Replacements in an antibody Fv designed against a halocyanin domain-containing protein

The target is a halocyanin domain-containing protein from Halobacteriales: MTLSRRRYLAALGGSAGVALAGCGGGDVNRTTYEAESVSAPEEVSDYVSASSNFDGTMVDLTGRDEIEVTVGVQGNGSYYAFGPPAITVSTGTTVTWRWTGRGNAHNVASQGGGPLNSSLTAEEGHTYDHTFEQSGVYLYKCNPHEFQGMKGAVVVE

The starting Fv, with VH and VL each numbered sequentially: VH: EVQLVESGGGLVQPKGSLKLSCAASGFTFSDRWMNWVRQAPGKGLEWVARIRTKPNSYATYYADSVKDRFTISRDDSQSMLYLQMNNLKTEDTAMYYCVRDVGNDDGDDSFLGLDYWGQGTLVTVSA VL: DIQMTQSTSSLSASLGDRVTISCRASQDIKEKLNWYQQKPDGTVKVLIYYAKYLKSGVPSRFSGSGSGTDYSLTISNLEQEDIATYFCQQSLIPSVTFGGGTKLEIK

Structure prediction before any mutation:
């Protein structure tokens, strides 16, 4: 379900299914934070729509210093998804990717010439951090599972 | 600290049998595919067998050179991997390695590698 | 089955050199190619997954490249501890196969 741009509330609470405390076979599709959703830009939607857990929206995490994206959440026929698959953050935000250990080995790698380049691993609890200092659209993927749809985006504002 | 410790190697005559064991620790054994890989003296590495996990009914795979003679099995409750070797031949002489797979049975489309290896156990088949 | 060929069986180089070890597959393996190091004592470790991704803890002087049927492992700034035999291995299909190995010696 796509939401129009709205006035934001800086609050924790019930939100659309883009909150990442997972559901279904694994509750890892949801964030540990409740946040508003915003419509994804066309560039993000064109890329991330390959992922079965993308609903056309981004989780708005602007104003936070540190946030977490889960690697290996339920999606794309297995544990081949990022949760959330699309987020927007402020410049200076550190994003931590954390592996569930599900879905075989994953990595976080920029599509094109971007800065993301994690190890490829299946170890539960592995983390990879990146601090985004420049605004822009950062598309990324898991290389082994790209064709299953394991793709994500960070929009930095 | 993943550890894989093989045992059960030794000297055996042709047409004999031997059962190898591998004790695993430091990871959730029941979640990971497991393999045997061997290396004949002075030769390269040869994959021998793989066993998957319970969600895939412990499906097994064998190299053609050992098919119908070797049986891979596992005991998840004791974190043990086994290789039953029957009708042994002199060309089965090798160091046999217990090897953890990156793979698990959360989905079945990507196999990436053999990430932890034991020290091996030597099998010598000689008249 | 997929045959893996390492055309160089033995290679000598000096400390500090850059060396490249080649591996060819009998068909396109879609970068599903791993590299392993076997030390003289028999110890085996994976170095690289999926053609180019280093396992955690592997020194950055190791790198992998290639696509399709042709792959290589490069060791920059060769060190004494790099004395080993290096194997490539395809992981495209369940019946995985290794190259014949390349023994690296340091002069």
């Amino acid at each position: 379900m796509t939401l129009s741009r709205r006035r934001y509330l800086a609050a924790l609470g019930g939100s659309a299914g883009v909150a990442l405390a997972g559901c279904g076979g694994g509750d890892v599709n949801r964030t540990t934070y409740e946040a508003e959703s915003v419509s994804a830009p066309e560039e993000v939607s064109d890329y991330v729509s390959a992922s079965s857990n993308f609903d056309g929206t981004m989780v708005d995490l602007t104003g936070r210093d540190e946030i977490e994206v889960t690697v290996g959440v339920q999606g794309n026929g297995s544990y081949y998804a990022f949760g959330p698959p699309a987020i927007t953050v402020s410049t200076g935000t550190t994003v931590t990717w954390r592996w569930t250990g599900r879905g075989n080995a994953h990595n976080v790698a920029s599509q094109g010439g971007g800065p993301l380049n994690s190890s490829l691993t299946a170890e539960e609890g592995h983390t990879y951090d990146h601090t985004f200092e420049q605004s822009g659209v950062y598309l990324y993927k898991c290389n082994p599972h790209e064709f299953q749809g394991m793709k994500g985006a960070v929009v930095v504002e | 600290e993943v550890q894989l410790v093989e045992s059960g190697g030794g000297l055996v005559q042709p047409k004999g049998s031997l059962k190898l064991s591998c004790a695993a620790s430091g990871f959730t054994f029941s979640d990971r595919w497991m393999n045997w890989v061997r290396q004949a003296p002075g030769k390269g590495l040869e994959w021998v067998a793989r066993i998957r996990t319970k969600p895939n009914s412990y499906a097994t795979y064998y190299a053609d050179s050992v098919k119908d003679r070797f049986t891979i099995s596992r005991d998840d409750s004791q974190s043990m991997l086994y290789l039953q070797m029957n009708n042994l031949k002199t060309e089965d002489t090798a160091m046999y390695y217990c090897v953890r797979d990156v793979g698990n049975d959360d989905g079945d489309d990507s196999f990436l590698g053999l990430d932890y290896w034991g020290q091996g156990t030597l099998v010598t088949v000689s008249a | 089955d997929i045959q893996m060929t390492q055309s160089t069986s033995s290679l000598s180089a000096s400390l500090g050199d850059r060396v490249t070890i080649s591996c060819r597959a009998s068909q396109d393996i879609k970068e599903k190619l791993n590299w392993y190091q076997q030390k003289p004592d028999g110890t085996v470790k994976v170095l690289i997954y999926y053609a180019k991704y280093l396992k955690s803890g592997v020194p950055s002087r190791f790198s992998g490249s290639g696509s399709g049927t042709d792959y290589s492992l490069t060791i920059s700034n060769l060190e004494q501890e790099d004395i080993a035999t290096y194997f490539c291995q395809q992981s495209l299909i369940p019946s995985v196969t290794f190259g014949g190995g390349t023994k690296l010696e340091i002069k």

All structures and outcomes here come from computation, and none has been measured.

VL Lys55, in CDR-L2, has no stable contact with the target. Does replacing it with alanine send predicted binding up, down or nowhere? Sharply up, and this mutant becomes the best design so far. Ala55 only grazes target Ser119 and Leu120, while VH Asn104 and Asp109 gain hydrogen bonds to target Asn104 and His145, respectively. Removing a long, charged side chain may let the Fv settle better.

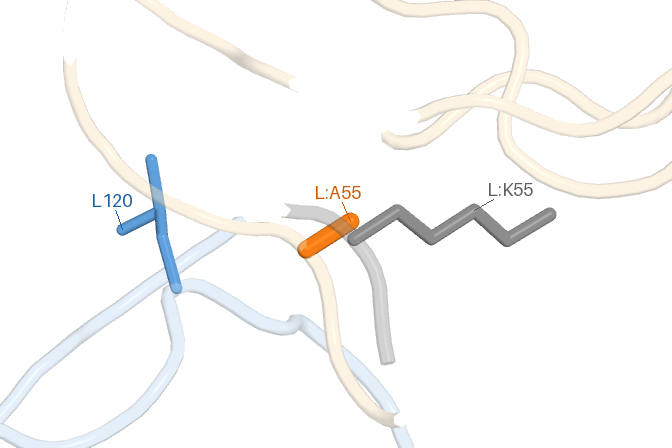
VL lysine 55 to alanine near target Leu120, with the old side chain gray, the new one orange and the target blue. Dashes in these pictures mark polar contacts in a single prediction; the text goes by what most predictions agree on, which may be fewer bonds.

VH Asp109, in CDR-H3, hydrogen-bonds to target Asn104 and His145. Is aspartate 109 to phenylalanine predicted to strengthen or weaken binding? To weaken it. Phe109 finds no lasting partner, and VH Asn104 loses a hydrogen bond, suggesting that this polar patch suits a small hydrogen-bond acceptor better than a hydrophobic ring.

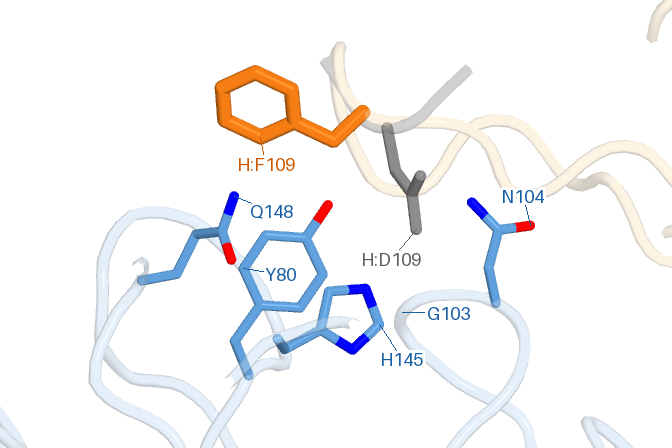
VH aspartate 109 to phenylalanine, with target Tyr80, Asn104 and His145.

VH Gly107, in CDR-H3, brushes target Ser78 and Tyr80. What does glycine 107 to threonine do to modelled binding? It changes little, so glycine stays. Thr107 hydrogen-bonds to target Tyr80 and lies against Gly103, but VH Asn104 and Asp109 lose contacts with target Asn104. The gains and losses may cancel.

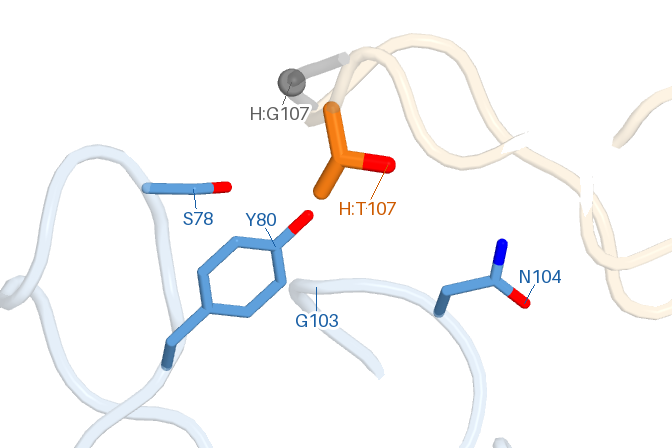
VH glycine 107 to threonine, with target Ser78, Tyr80 and Gly103.

VL Tyr49, in the framework, and Tyr53, in CDR-L2, both rest on target Leu120, and Tyr53 also meets target Asn143. Do tyrosine 49 to tryptophan and tyrosine 53 to glutamate together improve predicted recognition? No, it worsens greatly. Both keep their contacts, and Glu53 hydrogen-bonds to target Asn107 and Asn143, yet CDR-H3 loses contacts with target Asn104 and Ala105. Extra bulk or a charge beside the hydrophobic leucine could be responsible.

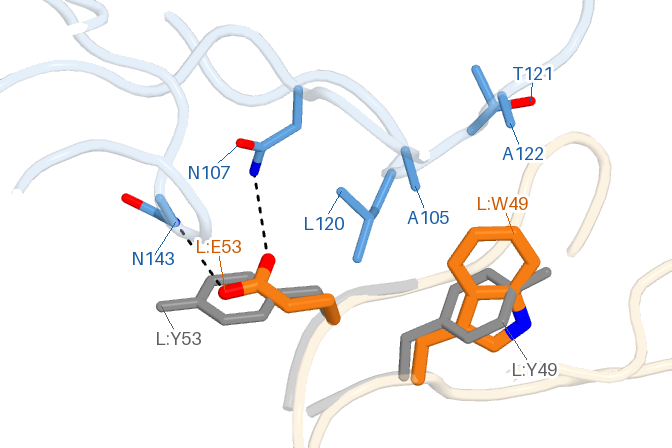
VL tyrosine 49 to tryptophan and tyrosine 53 to glutamate, with target Asn107, Leu120 and Asn143.

VH Asp31, in CDR-H1, has no regular partner on the target. With aspartate 31 to arginine, would the Fv be expected to hold on more firmly? Yes, and the replacement is carried forward. Arg31 forms a salt bridge with target Glu124 and lies against target Arg102. Its reach and positive charge apparently bring enough to outweigh the like charge nearby.

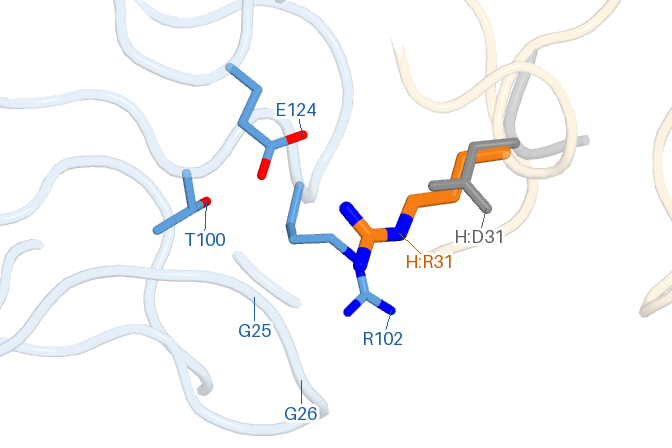
VH aspartate 31 to arginine, with target Arg102 and Glu124.

VH Asp109 now hydrogen-bonds to target Tyr80, Asn104 and His145, while VL Tyr53 rests on target Leu120 and Asn143. Which way does predicted binding move with aspartate 109 to threonine plus tyrosine 53 to histidine? Far down. His53 keeps the same partners, but Thr109 hardly reaches target Asn104, and VL Tyr50 leaves target Pro144. The lost hydrogen bonds are a plausible cause, though histidine may contribute.

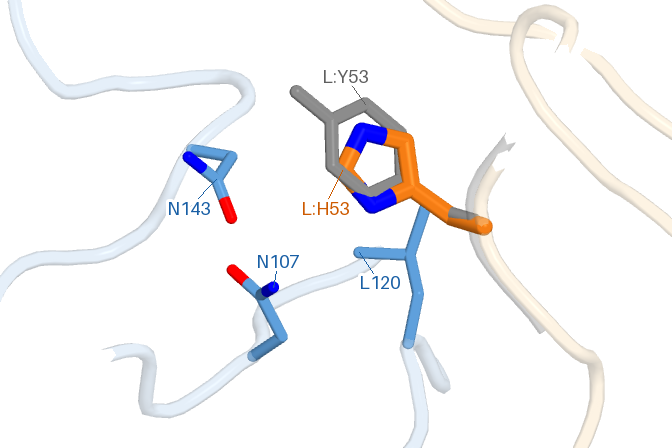
VL tyrosine 53 to histidine, with target Asn107, Leu120 and Asn143.

VH Asp106, in CDR-H3, forms a salt bridge with target Arg102 and also contacts Ser78, Tyr79 and Gly103. VL Tyr49 touches target Leu120. Are aspartate 106 to serine and tyrosine 49 to isoleucine predicted to strengthen or weaken binding? To weaken it greatly. Both new residues keep the same neighbours, but the salt bridge disappears and VH Val102 loses its packing. The missing charge may matter, although the two replacements cannot be separated here.

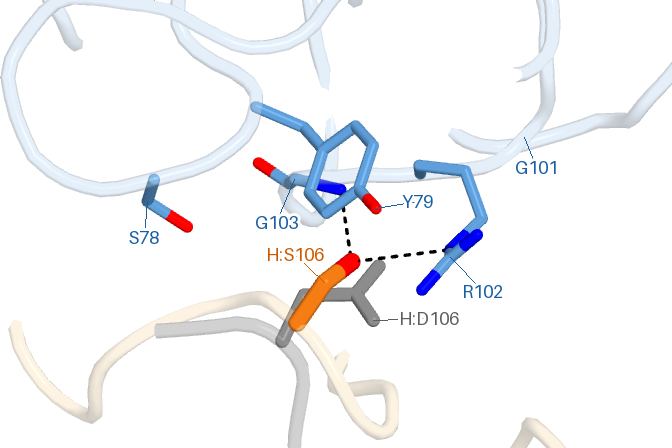
VH aspartate 106 to serine, with target Ser78, Tyr79 and Arg102.

VH Arg100, in CDR-H3, makes a salt bridge with target Glu123, and VL Tyr50, in CDR-L2, sits against target Pro144. What follows from arginine 100 to isoleucine with tyrosine 50 to phenylalanine? Reduced binding is predicted. Phe50 still meets the proline, whereas Ile100 has no stable contact, making the broken charge pair the likelier explanation.

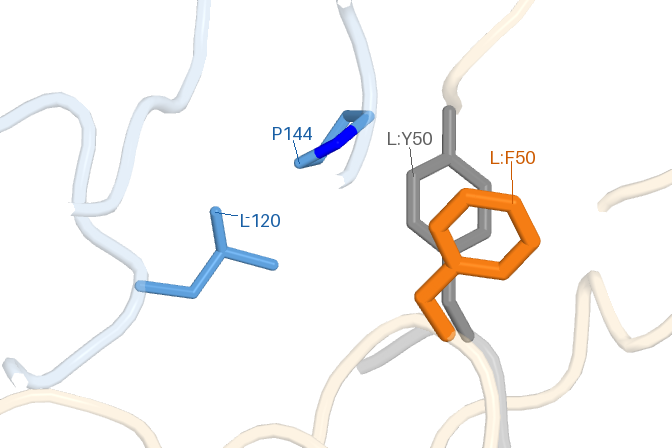
VL tyrosine 50 to phenylalanine, with target Leu120 and Pro144.

VH Arg31 contacts target Arg102 and Glu124, and VL Tyr53 contacts target Leu120 and Asn143. Does combining arginine 31 to lysine with tyrosine 53 to lysine improve computed recognition? No, it becomes far worse. This mutant cannot be placed reliably on the target, so there are no contacts to explain the loss or to assign it to either lysine.

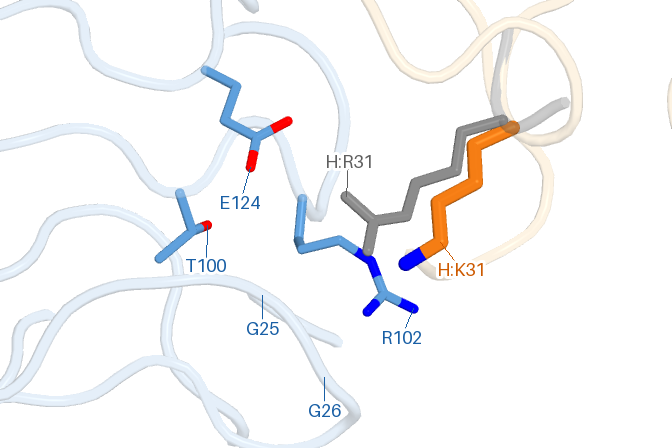
VH arginine 31 to lysine, laid onto the earlier design's pose, with target Arg102 and Glu124.

VH Asp106 pairs with target Arg102 and hydrogen-bonds to the backbone of target Gly103. Would aspartate 106 to tryptophan alone give a firmer predicted hold? No, a looser one. Trp106 keeps the backbone bond to target Ser78 and lies against Tyr79 and Arg102, but loses the salt bridge and the Gly103 bond. A large ring seems a poor substitute for the carboxylate.

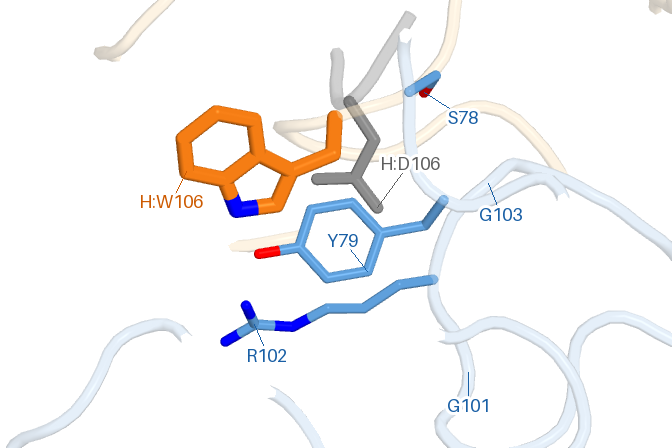
VH aspartate 106 to tryptophan, with target Tyr79, Arg102 and Gly103.

VH Asp108, in CDR-H3, only skims target Tyr80, and VL Tyr49 leans on target Leu120. Is predicted binding up, down or flat after aspartate 108 to glycine and tyrosine 49 to phenylalanine? About flat, so neither is kept. Phe49 preserves the leucine contact, Gly108 lightly touches target Gly77, Ser78 and Tyr80, and CDR-H3 trades some hydrogen bonds for others. Neither that acid nor the tyrosine hydroxyl appears essential.

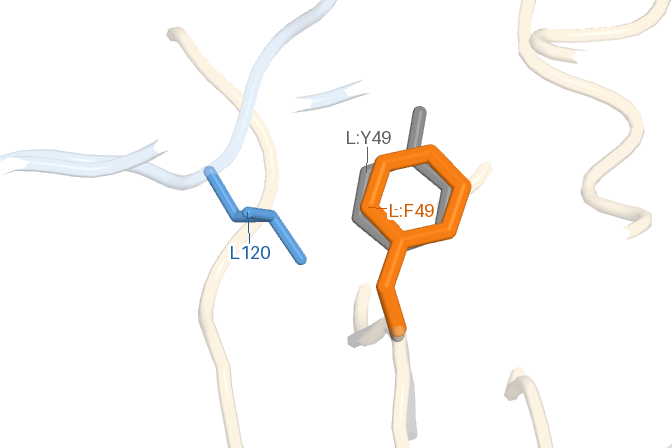
VL tyrosine 49 to phenylalanine, with target Leu120.

VH Asp109 bonds to target Tyr80, Asn104 and His145, and VL Tyr53 lies on target Leu120 and Asn143. Do aspartate 109 to asparagine and tyrosine 53 to valine strengthen or weaken modelled binding? They weaken it greatly. Asn109 retains only target Asn104, Val53 makes just glancing contacts, and the Fv shifts on the target. The lost charge, the lost ring or both may be to blame.

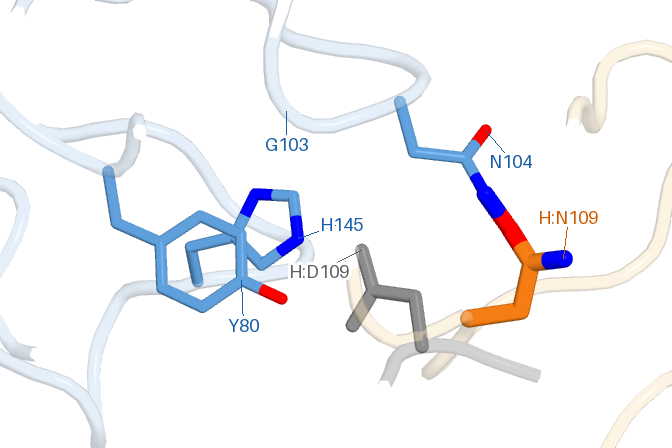
VH aspartate 109 to asparagine, with target Tyr80, Asn104 and His145.

VH Arg31 pairs with target Glu124, and VH Val102, in CDR-H3, nestles against target Asn104 and Ala105. What is the consequence of arginine 31 to aspartate with valine 102 to asparagine? Much reduced predicted binding. Asp31 again lacks a partner, and Asn102 scarcely meets the target. Undoing the earlier gain probably costs something, and exchanging valine's hydrophobic packing for a polar group may add to it.

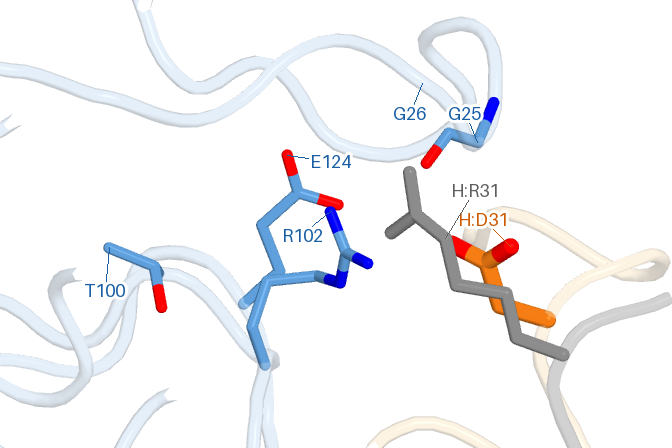
VH arginine 31 to aspartate, with target Arg102 and Glu124.

In CDR-H3, VH Asn104 hydrogen-bonds to the target's own Asn104, and VH Leu112 touches target Ala105. Do asparagine 104 to aspartate and leucine 112 to serine improve predicted recognition? Yes, and both join the best design so far. Asp104 hydrogen-bonds to the target backbone at Gly103 and Asn104, while Ser112 makes no lasting contact. The backbones of VH Asp109 and Phe111 gain bonds to the target, though VH Arg31 loses its salt bridge. A carboxylate suits backbone NH groups and may seat the loop better, but the smaller serine could also help.

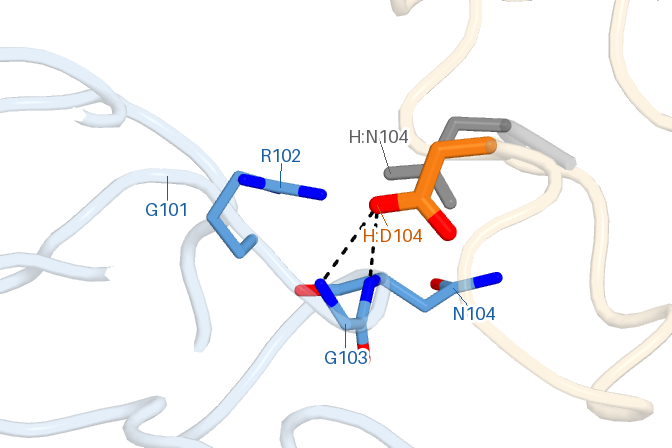
VH asparagine 104 to aspartate, with target Gly103 and Asn104.

VL Ser56, in CDR-L2, grazes target Ser119, Leu120, Thr121 and His126. Would serine 56 to glycine be expected to tighten the hold? No, it remains about as firm, and serine stays. Gly56 still brushes target Ser119 and Leu120, so the side chain probably contributes little.

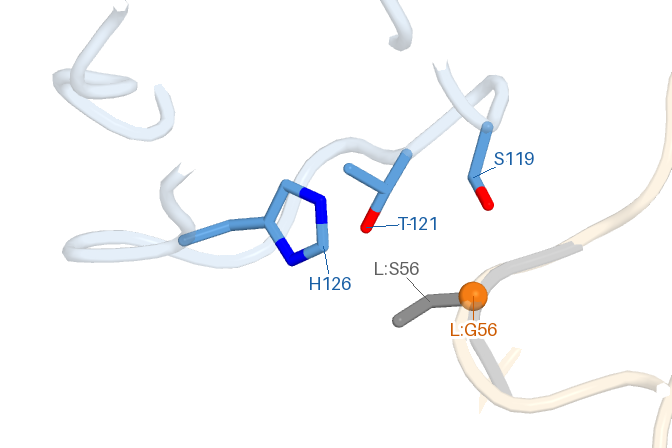
VL serine 56 to glycine, with target Ser119, Thr121 and His126.

The best design overall carries VL lysine 55 to alanine with VH aspartate 31 to arginine, asparagine 104 to aspartate and leucine 112 to serine. Its interface is confidently modelled, and it is predicted to bind far better than the start: VH: EVQLVESGGGLVQPKGSLKLSCAASGFTFSRRWMNWVRQAPGKGLEWVARIRTKPNSYATYYADSVKDRFTISRDDSQSMLYLQMNNLKTEDTAMYYCVRDVGDDDGDDSFSGLDYWGQGTLVTVSA VL: DIQMTQSTSSLSASLGDRVTISCRASQDIKEKLNWYQQKPDGTVKVLIYYAKYLASGVPSRFSGSGSGTDYSLTISNLEQEDIATYFCQQSLIPSVTFGGGTKLEIK

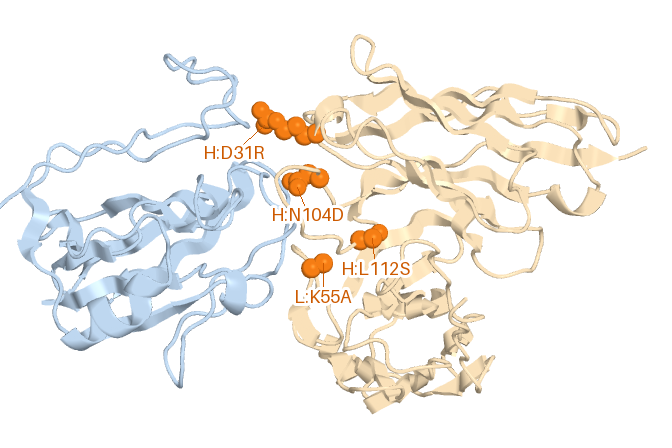
The final complex, with the target pale blue, the Fv pale orange and the side chains that differ from the start as orange spheres.

What does this target want from a binder? The predictions favor an acidic CDR-H3: VH Asp106 against target Arg102, VH Asp109 among target Tyr80, Asn104 and His145, and VH Asp104, tested only with Ser112, on the target backbone. They favor arginines at VH 31 and 100, near target Glu124 and Glu123, and a compact hydrophobic VH Val102 on target Ala105. In VL, they favor a small residue at 55 and keeping the rings at 49, 50 and 53 around target Leu120, Asn143 and Pro144, although those rings are only ever changed in double mutants.

The predictions argue against bulky aromatics at VH 106 or 109, and every mutant lacking either aspartate or VL Tyr53 fares worse. They also caution against valuing a new hydrogen bond by itself, since it can come with lost contacts elsewhere in CDR-H3.